Scientist: The target is a penicillin-binding protein from Enterobacterales, possibly one domain of it: MDIKISIADTCFEHLSATEYDAYVAELGARVKEVYPESSLLIVHDGDETTFTAEGFHDNEEVRIVLHELQQDVLQHGHWRS
The starting design is an antibody Fv, each chain numbered sequentially as shown: VH: QVQLVQSGAEVKKPGSSVKVSCKASGGTSSANGISWVRQAPGQGLEWMGWIIPMDGKANYAQKFQGRVIITADESSNTAYMELNSLKSEDTAVYYCAKADNNLFILLPSGAQLSFAIWGQGTMVTVSS VL: DIVLTQTPLSLPVSLGDQASISCRSSQSVVHSNGTNALHWYLQKPGQSPKLLIYKASNRYSGVPDRFSGSGSGTDFTLKISRVEAEDLGVYFCSQSFTISSVTFGAGTKLELK

Predicted starting complex, target first:
């Protein structure tokens, strides 16, 4: 069960390096809470935020959950404190 | 427990190539990068490059750019290092190594590149 | 490339001594969030290296508490409070400040007097 989250480079334009590190750490922790047996890779190497899920019963459902988690962490995460 | 098991020792002639395999077993993560590090007899450690099997992209140390090809087969949990145009100074033990985690955040910072898990090493001898 | 200079290159000790090994980096390896990309390994004769300390000061799982790491930026120290026979071998520091370049110090051989 593999998860890859590619975070858009433009997400960094509004974050300090410290804020970005805290954001991705929180996102990773939240994803591992929902999918504890998954292999999780988080990168930032493109124009758009994308989600890849493979080896799950319903990969599309996982991608939808990942999108929701990413939005919630970005908008409401503890890293903003 | 994750283990890295490497292919056996090789004796090669100058000018030839060698391909060393590194198979991960025991609850592996394809998200973690696999690095290749070599050690000439009586010498220190020299990082050659790495690959993230899930991503399939390799990064090479500048010294080895153009001579080394690092690949991975995610389905078999195996990484490969191929070194071309061998010279006697390439005689060394070749190790694969990786971090010990199921979460890998690839940042420009390499702070997560602490090699907790090492293969047993593969001796490559280059002699005429 | 970032050059790591270890001192001493050879450190003769008696069992029970305190040992101290220095690693100096040619450039800072601390990130803006305070994380030091500096790690310590022990290689015993005939064995693969083993991780001791990661990110300057964190002991890896199973590493005895007689090992400690300290320092930040360019100057780092590994200390062994009471050397045991199993601690003999070659100690390497390593930096991974970027994902594109990893380097190692030349090593410090910890050996009996």
């Amino acid at each position: 069960m593999d998860i890859k989250i590619s975070i858009a480079d433009t997400c960094f334009e509004h974050l300090s390096a410290t804020e970005y590190d805290a954001y991705v750490a929180e996102l990773g922790a939240r994803v591992k809470e929902v999918y504890p047996e998954s292999s999780l890779l988080i990168v930032h190497d493109g124009d758009e935020t994308t989600f890849t899920a493979e080896g799950f019963h319903d990969n599309e459902e996982v991608r939808i959950v990942l999108h929701e988690l990413q939005q919630d962490v970005l908008q409401h995460g503890h890293w903003r404190s | 427990q994750v283990q890295l098991v490497q292919s056996g020792a090789e004796v090669k002639k100058p000018g030839s190539s060698v391909k060393v395999s590194c198979k991960a077993s025991g609850g592996t993560s394809s998200a973690n990068g696999i690095s290749w590090v070599r050690q000439a007899p009586g010498q220190g450690l020299e990082w050659m490059g790495w690959i993230i099997p899930m991503d399939g992209k390799a990064n090479y140390a500048q010294k080895f750019q153009g001579r080394v090809i690092i690949t991975a087969d995610e389905s078999s949990n195996t990484a490969y290092m191929e070194l071309n145009s061998l010279k006697s100074e390439d005689t060394a033990v070749y190790y694969c190594a990786k971090a010990d985690n199921n979460l890998f955040i690839l940042l420009p910072s390499g702070a997560q590149l602490s090699f907790a898990i090492w293969g047993q090493g593969t001796m490559v001898t280059v002699s005429s | 490339d970032i050059v790591l200079t270890q001192t001493p290159l050879s450190l003769p000790v008696s069992l029970g001594d305190q040992a101290s090994i220095s690693c100096r980096s040619s450039q800072s390896v601390v990130h803006s969030n305070g994380t030091n990309a500096l790690h310590w390994y022990l290689q015993k004769p005939g064995q693969s290296p083993k991780l001791l300390i990661y990110k300057a000061s964190n002991r890896y799982s199973g590493v005895p508490d007689r090992f400690s790491g300290s320092g930040s930026g360019t100057d780092f120290t590994l200390k062994i409070s009471r050397v045991e026979a199993e601690d003999l071998g070659v100690y390497f520091c390593s930096q991974s400040f970027t994902i594109s370049s990893v380097t190692f110090g030349a090593g410090t051989k910890l050996e009996l007097k």
No laboratory measurements enter this discussion; the structures and the effects on binding are all computational predictions. What happens with the heavy-chain mutant I52V/P108L?

Colleague: In the starting design, heavy-chain I52, in CDR-H2, rests against target L41, while heavy-chain P108, in CDR-H3, only grazes target H44. The mutant is strongly disfavored by the calculation, so the starting design remains the baseline. No reliable placement emerges, so there are no new contacts to read. Valine is smaller than isoleucine and may cover L41 less well, but the pair can't be separated.

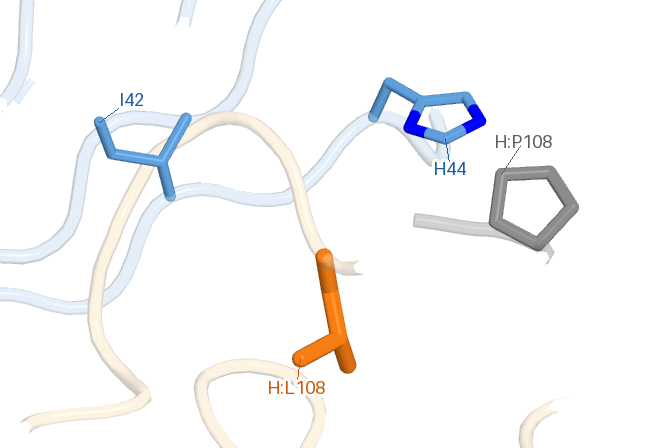
Heavy-chain P108L laid onto the earlier design's pose, with the old side chain gray, the new one orange and target residues I42 and H44 blue. In every panel, a dashed line is a polar contact in that particular model; the text goes by what most predictions agree on, which may be fewer bonds.

Scientist: Next is N102D/L103V, two neighbors in heavy-chain CDR-H3. What do they do beforehand?

Colleague: N102 shares a backbone-to-backbone hydrogen bond with target L40, and L103 lies against target G28 and L40. Together the substitutions give a predicted gain, and the mutant becomes the baseline. D102 now sits at the edge of target K32, and V103 contacts K32 and L40, though the N102 backbone bond is gone. An acidic residue near a lysine is a plausible help. The two changes arrive together, so neither can claim the credit.

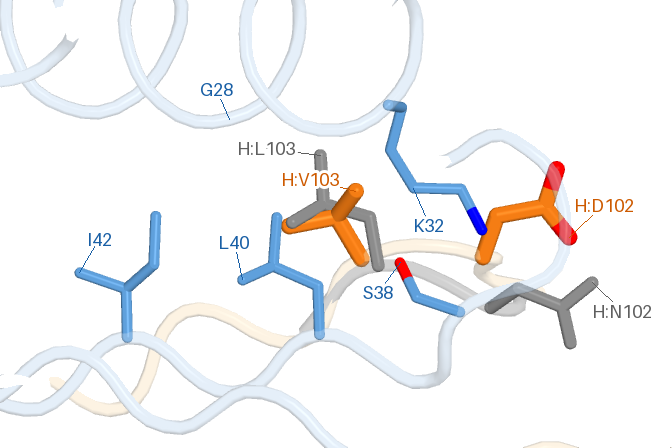
Heavy-chain N102D and L103V, with target residues G28, K32, S38, L40 and I42.

Scientist: Then F104W/L106P, further along the same loop?

Colleague: F104 forms backbone hydrogen bonds with target L40 and I42 and covers L41. L106 has its own backbone hydrogen bond with I42 and touches V43. This mutant is computed to be unfavorable, and the baseline stays. W104 keeps all the listed contacts of F104. P106 still reaches L41 and V43 but loses the backbone bond to I42. Proline has no backbone N-H to offer, which probably contributes to the loss.

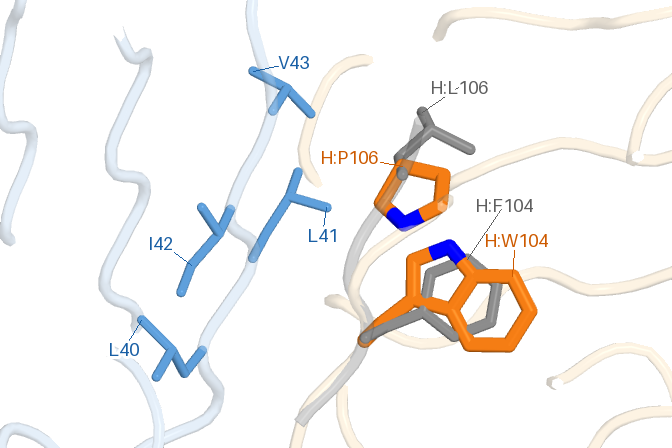
Heavy-chain F104W and L106P beside target residues L40, L41, I42 and V43.

Scientist: What about S29G/F104R, which pairs a CDR-H1 substitution with one in CDR-H3?

Colleague: S29 is only lightly in contact with target S39 and L40, while F104 has the backbone bonds and the L41 contact just described. The calculation shows a large predicted loss, and the baseline is unchanged. The model finds no dependable pose. Arginine puts a positive charge where an aromatic ring had covered a greasy leucine, a likely problem, though S29G may also contribute.

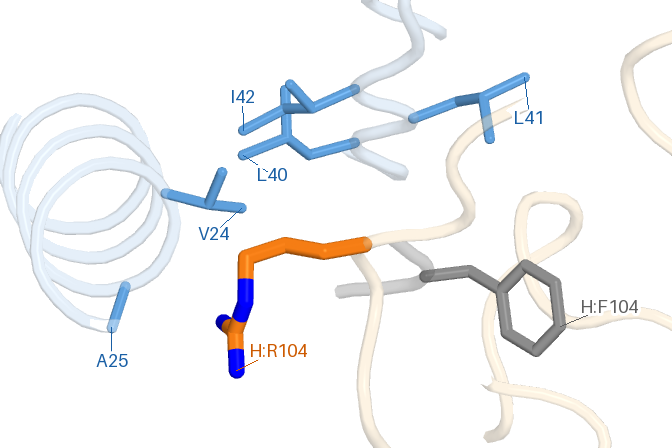
Heavy-chain F104R, with target residues V24, A25, L40, L41 and I42.

Scientist: And F104W again, now with L106S?

Colleague: The old residues are the same: F104 on L40, L41 and I42, and L106 on I42 and V43. The pair is disfavored by the calculation, so the baseline holds. W104 now touches target V24 and I42 without the former backbone bonds, and S106 has only slight contact with Y20 and I42. Nearby, I105 gains a backbone bond with I42 but gives up its side-chain contacts with V24 and I42; V103 leaves K32, and L107 reaches V43. Serine is small and polar, so it probably replaces leucine's greasy contact poorly.

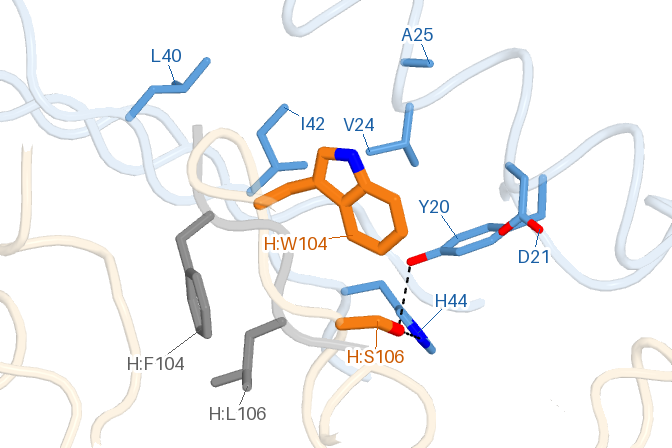
Heavy-chain F104W and L106S near target residues Y20, D21, V24, A25, L40, I42 and H44.

Scientist: D55Y stands alone, in heavy-chain CDR-H2. What does D55 contribute?

Colleague: It forms a salt bridge with target K4. Replacing it is a predicted loss, and the baseline stays. Y55 contacts target V43 and D45 and hydrogen-bonds to D45, while S29 gains a hydrogen bond to S39 and M54 touches K4. The likely cost is the lost charge pairing with K4, which the tyrosine's new contacts don't seem to repay in this background.

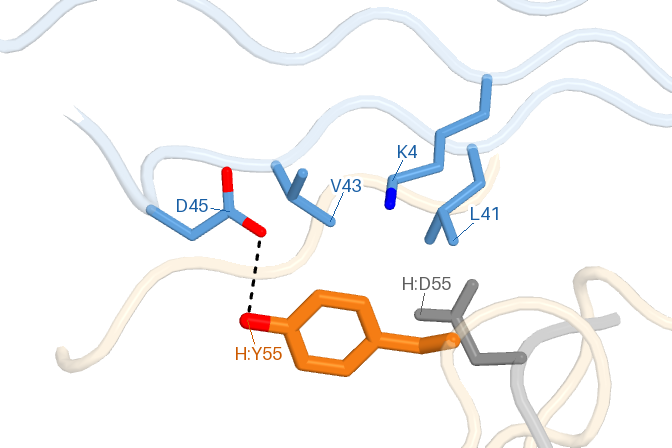
Heavy-chain D55Y, with target residues K4, L41, V43 and D45.

Scientist: Another single substitution: L107Y, in CDR-H3?

Colleague: L107 lies against target Y20. The result is essentially neutral in the calculation, and the baseline is kept. Y107 still contacts Y20, and M54 picks up a contact with I3. Both leucine and tyrosine can offer a sizeable nonpolar surface to Y20, which may be why little changes.

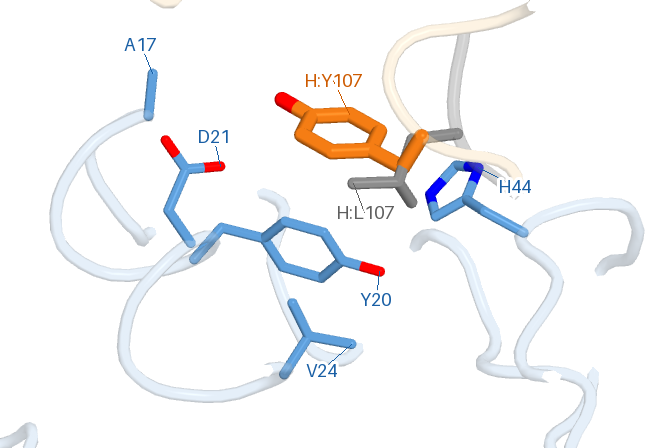
Heavy-chain L107Y, with target residues A17, Y20, D21, V24 and H44.

Scientist: Now a mutant spanning both chains: heavy-chain I105G with light-chain S32T?

Colleague: Heavy-chain I105 fits against target V24 and I42; light-chain S32, in CDR-L1, makes marginal contact with target A17. The mutant is computed to be unfavorable, and the baseline is retained. G105 keeps only a faint contact with V24 and I42, and T32 has no lasting one. The whole pose shifts: F104 moves onto G28 and K32, S30 bonds to S39, V103 loses K32 and L40, and M54 loses L41. Glycine has no side chain to fill the space isoleucine occupied, a likely part of the loss.

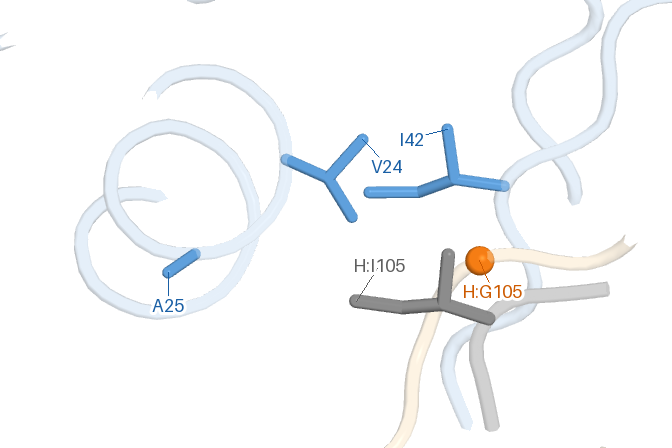
Heavy-chain I105G, with target residues V24, A25 and I42.

Scientist: What about I52K/I105F, both in the heavy chain?

Colleague: I52 covers target L41, and I105 covers V24 and I42. The predicted loss is large, and the baseline doesn't move. No trustworthy arrangement comes out, so the contacts can't explain it directly. Lysine's charge is a poor match for leucine, and phenylalanine may be too bulky for isoleucine's place, but the pair doesn't show which matters more.

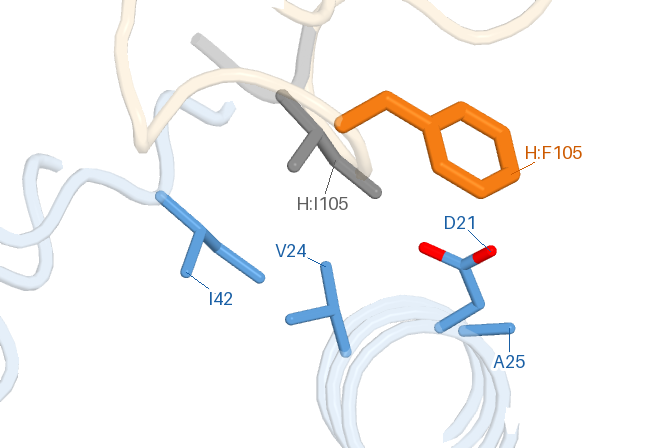
Heavy-chain I105F, with target residues D21, V24, A25 and I42.

Scientist: M54W/I105V combines a larger residue in CDR-H2 with a smaller one in CDR-H3. How does it fare?

Colleague: M54 reaches target D2, S39 and L41, and I105 again meets V24 and I42. The combination is strongly disfavored by the calculation; the baseline stands. Again there is no reliable pose. Tryptophan's rigid bulk may not fit where flexible methionine does, though the I105 change is equally open to blame.

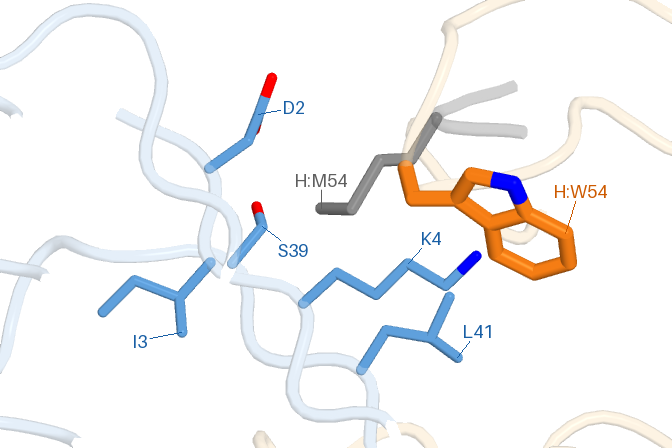
Heavy-chain M54W, with target residues D2, I3, K4, S39 and L41.

Scientist: D55Y returns, now with V103T. Does the partner matter?

Colleague: D55 still holds its salt bridge with target K4, and V103 touches K32 and L40. This mutant is also a predicted loss, leaving the baseline in place. Y55 contacts K4, L41 and D45, with a hydrogen bond to D45, but T103 has only a weak contact with L40. Threonine is more polar than valine and probably suits this spot less well, on top of the lost K4 pairing.

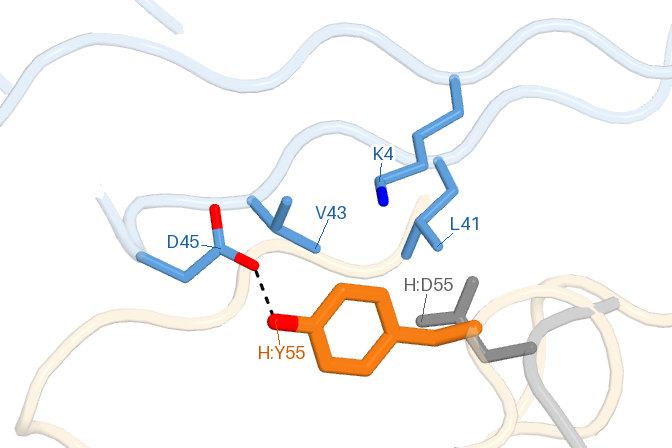
Heavy-chain D55Y, with target residues K4, L41, V43 and D45.

Scientist: And V103A/I105V, which trims two CDR-H3 side chains?

Colleague: V103 contacts target K32 and L40; I105 contacts V24 and I42. The calculation finds the mutant unfavorable, and the baseline remains. A103 has little left but a light touch on L40, V105 only skims L40, L41 and I42, and F104 loses its backbone bond with I42. Both new side chains are smaller, so reduced greasy contact is the simplest reading.

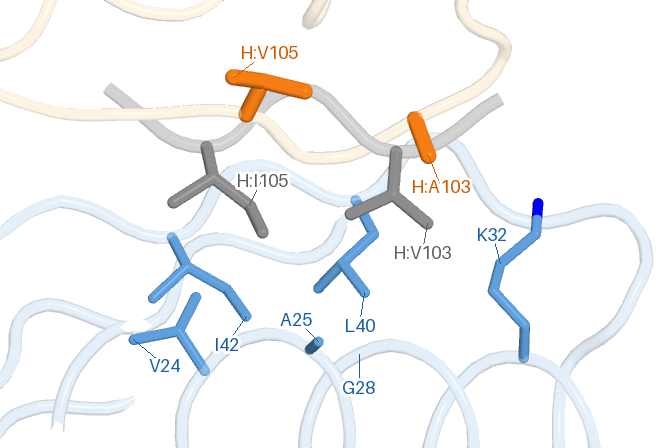
Heavy-chain V103A and I105V near target residues V24, A25, G28, K32, L40 and I42.

Scientist: Next, D102N/V103E. Wouldn't a glutamate also suit K32?

Colleague: It might, on charge alone. In the baseline, D102 lies at the edge of target K32, and V103 touches K32 and L40. Yet the mutant is disfavored by the calculation, and the baseline is kept. N102 has no steady contact, E103 only brushes K32, and F104 loses its backbone bonds with L40 and I42 and its contact with L41. A charged side chain probably can't replace valine's greasy contact with L40.

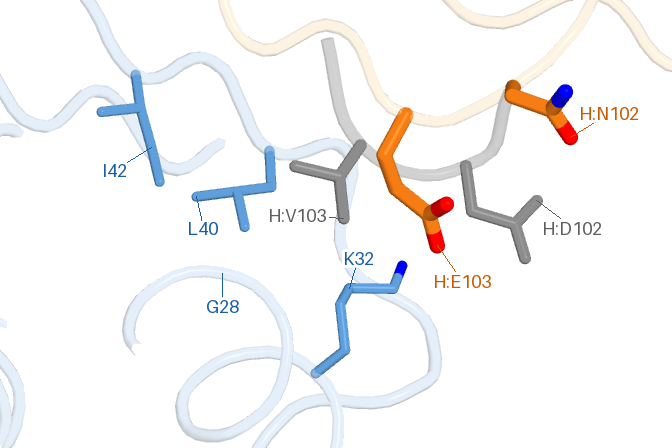
Heavy-chain D102N and V103E, with target residues G28, K32, L40 and I42.

Scientist: M54R/L107T?

Colleague: M54 sits over target D2, S39 and L41, and L107 over Y20. The result is a large predicted loss, so the baseline carries on. The pose is unreliable and offers no contacts to interpret. Arginine could attract D2, but its charge suits L41 poorly; L107T may share the blame.

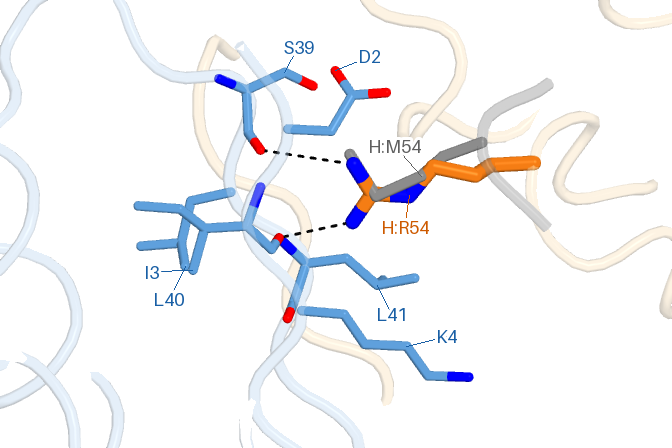
Heavy-chain M54R, with target residues D2, I3, K4, S39, L40 and L41.

Scientist: F104I/I105K changes two adjacent CDR-H3 residues. What follows?

Colleague: F104 brings backbone bonds to target L40 and I42 plus its L41 contact, and I105 covers V24 and I42. The mutant is computed to be highly unfavorable, and the baseline survives. No dependable pose results. A lysine facing V24 and I42 would put charge against greasy side chains, and isoleucine lacks phenylalanine's aromatic ring; either could hurt.

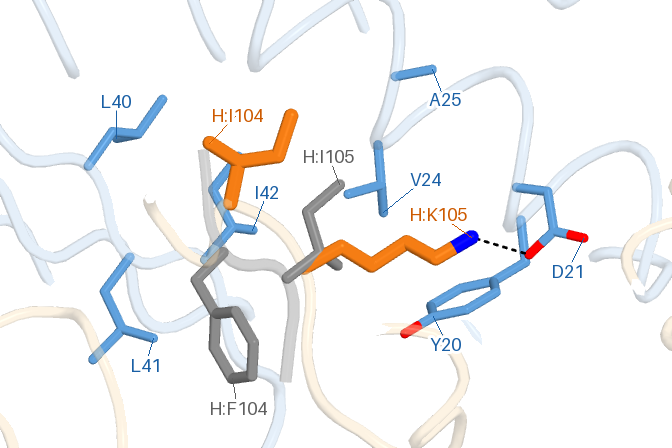
Heavy-chain F104I and I105K near target residues Y20, D21, V24, A25, L40, L41 and I42.

Scientist: D55Y once more, this time with L107S?

Colleague: D55 pairs with target K4, and L107 contacts Y20. Here the calculation gives a large predicted gain, and the mutant becomes the baseline. Y55 touches V43 and hydrogen-bonds to D45; S107 stays on Y20 and adds a hydrogen bond to D21. D102 regains a backbone bond with L40, S29 bonds to S39, and P108 meets F12, while M54 leaves S39 and light-chain N33 loses its bond to D21. Since D55Y alone is unfavorable, the gain seems to depend on L107S, perhaps through serine's polar contact with D21. L107S alone is untested.

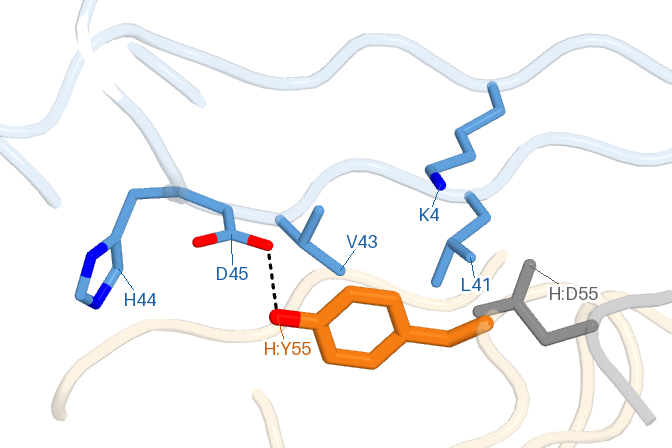
Heavy-chain D55Y, with target residues K4, L41, V43, H44 and D45.

Scientist: And Q112D, late in CDR-H3?

Colleague: Q112 has no steady contact with the target. The substitution is favored by the calculation, and the mutant becomes the baseline. D112 doesn't touch the target either. S107 gains contact with D21, but K57 loses its salt bridge with D45, and P108 leaves F12 and A17. These contacts don't explain the gain.

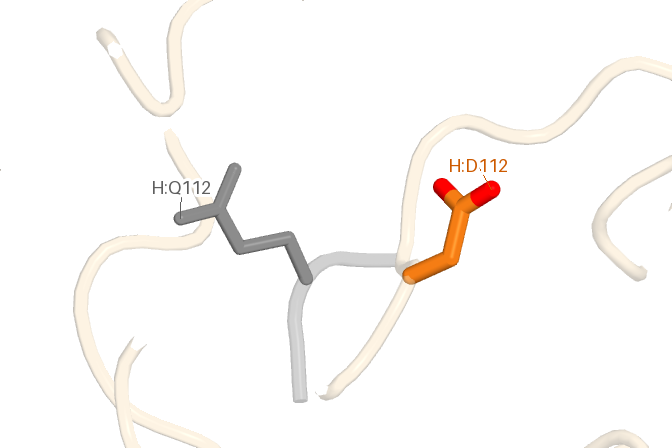
Heavy-chain Q112D, with no target residue close enough to be drawn.

Scientist: Which design is best overall, then?

Colleague: This last baseline, a large predicted gain over the start. It carries heavy-chain D55Y, N102D, L103V, L107S and Q112D: VH: QVQLVQSGAEVKKPGSSVKVSCKASGGTSSANGISWVRQAPGQGLEWMGWIIPMYGKANYAQKFQGRVIITADESSNTAYMELNSLKSEDTAVYYCAKADNDVFILSPSGADLSFAIWGQGTMVTVSS VL: DIVLTQTPLSLPVSLGDQASISCRSSQSVVHSNGTNALHWYLQKPGQSPKLLIYKASNRYSGVPDRFSGSGSGTDFTLKISRVEAEDLGVYFCSQSFTISSVTFGAGTKLELK

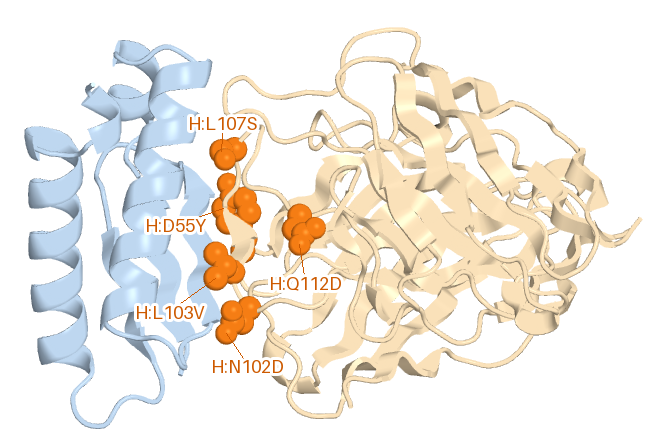
The whole final complex, target pale blue and binder pale orange, with side chains that differ from the start as orange spheres.

Scientist: So what does this target want from a binder?

Colleague: The predictions favor a heavy-chain CDR-H3 whose backbone bonds with target L40 and I42 while greasy side chains cover the surface around them. F104, I105 and L106 do that work. Every replacement tried there loses, though always alongside another substitution. At 103, valine is preferred to threonine, alanine or glutamate in the pairs tried, and D102 suits K32, forming a salt bridge with it in the final model.

At 107, leucine and tyrosine are about equal, while serine appears in the large gain and reaches D21. At 55, tyrosine pays only alongside that serine; otherwise, aspartate paired with K4 is favored. In CDR-H2, I52 and M54 give nonpolar cover to L41, and every mutant changing either one fails badly, again in pairs.

What to avoid, then, is charge against L41, V24 or I42, proline at 106, and shrinking the greasy side chains at 103 and 105. Q112D is a reminder that a residue can matter in the calculation without touching the target, for reasons the contacts don't show.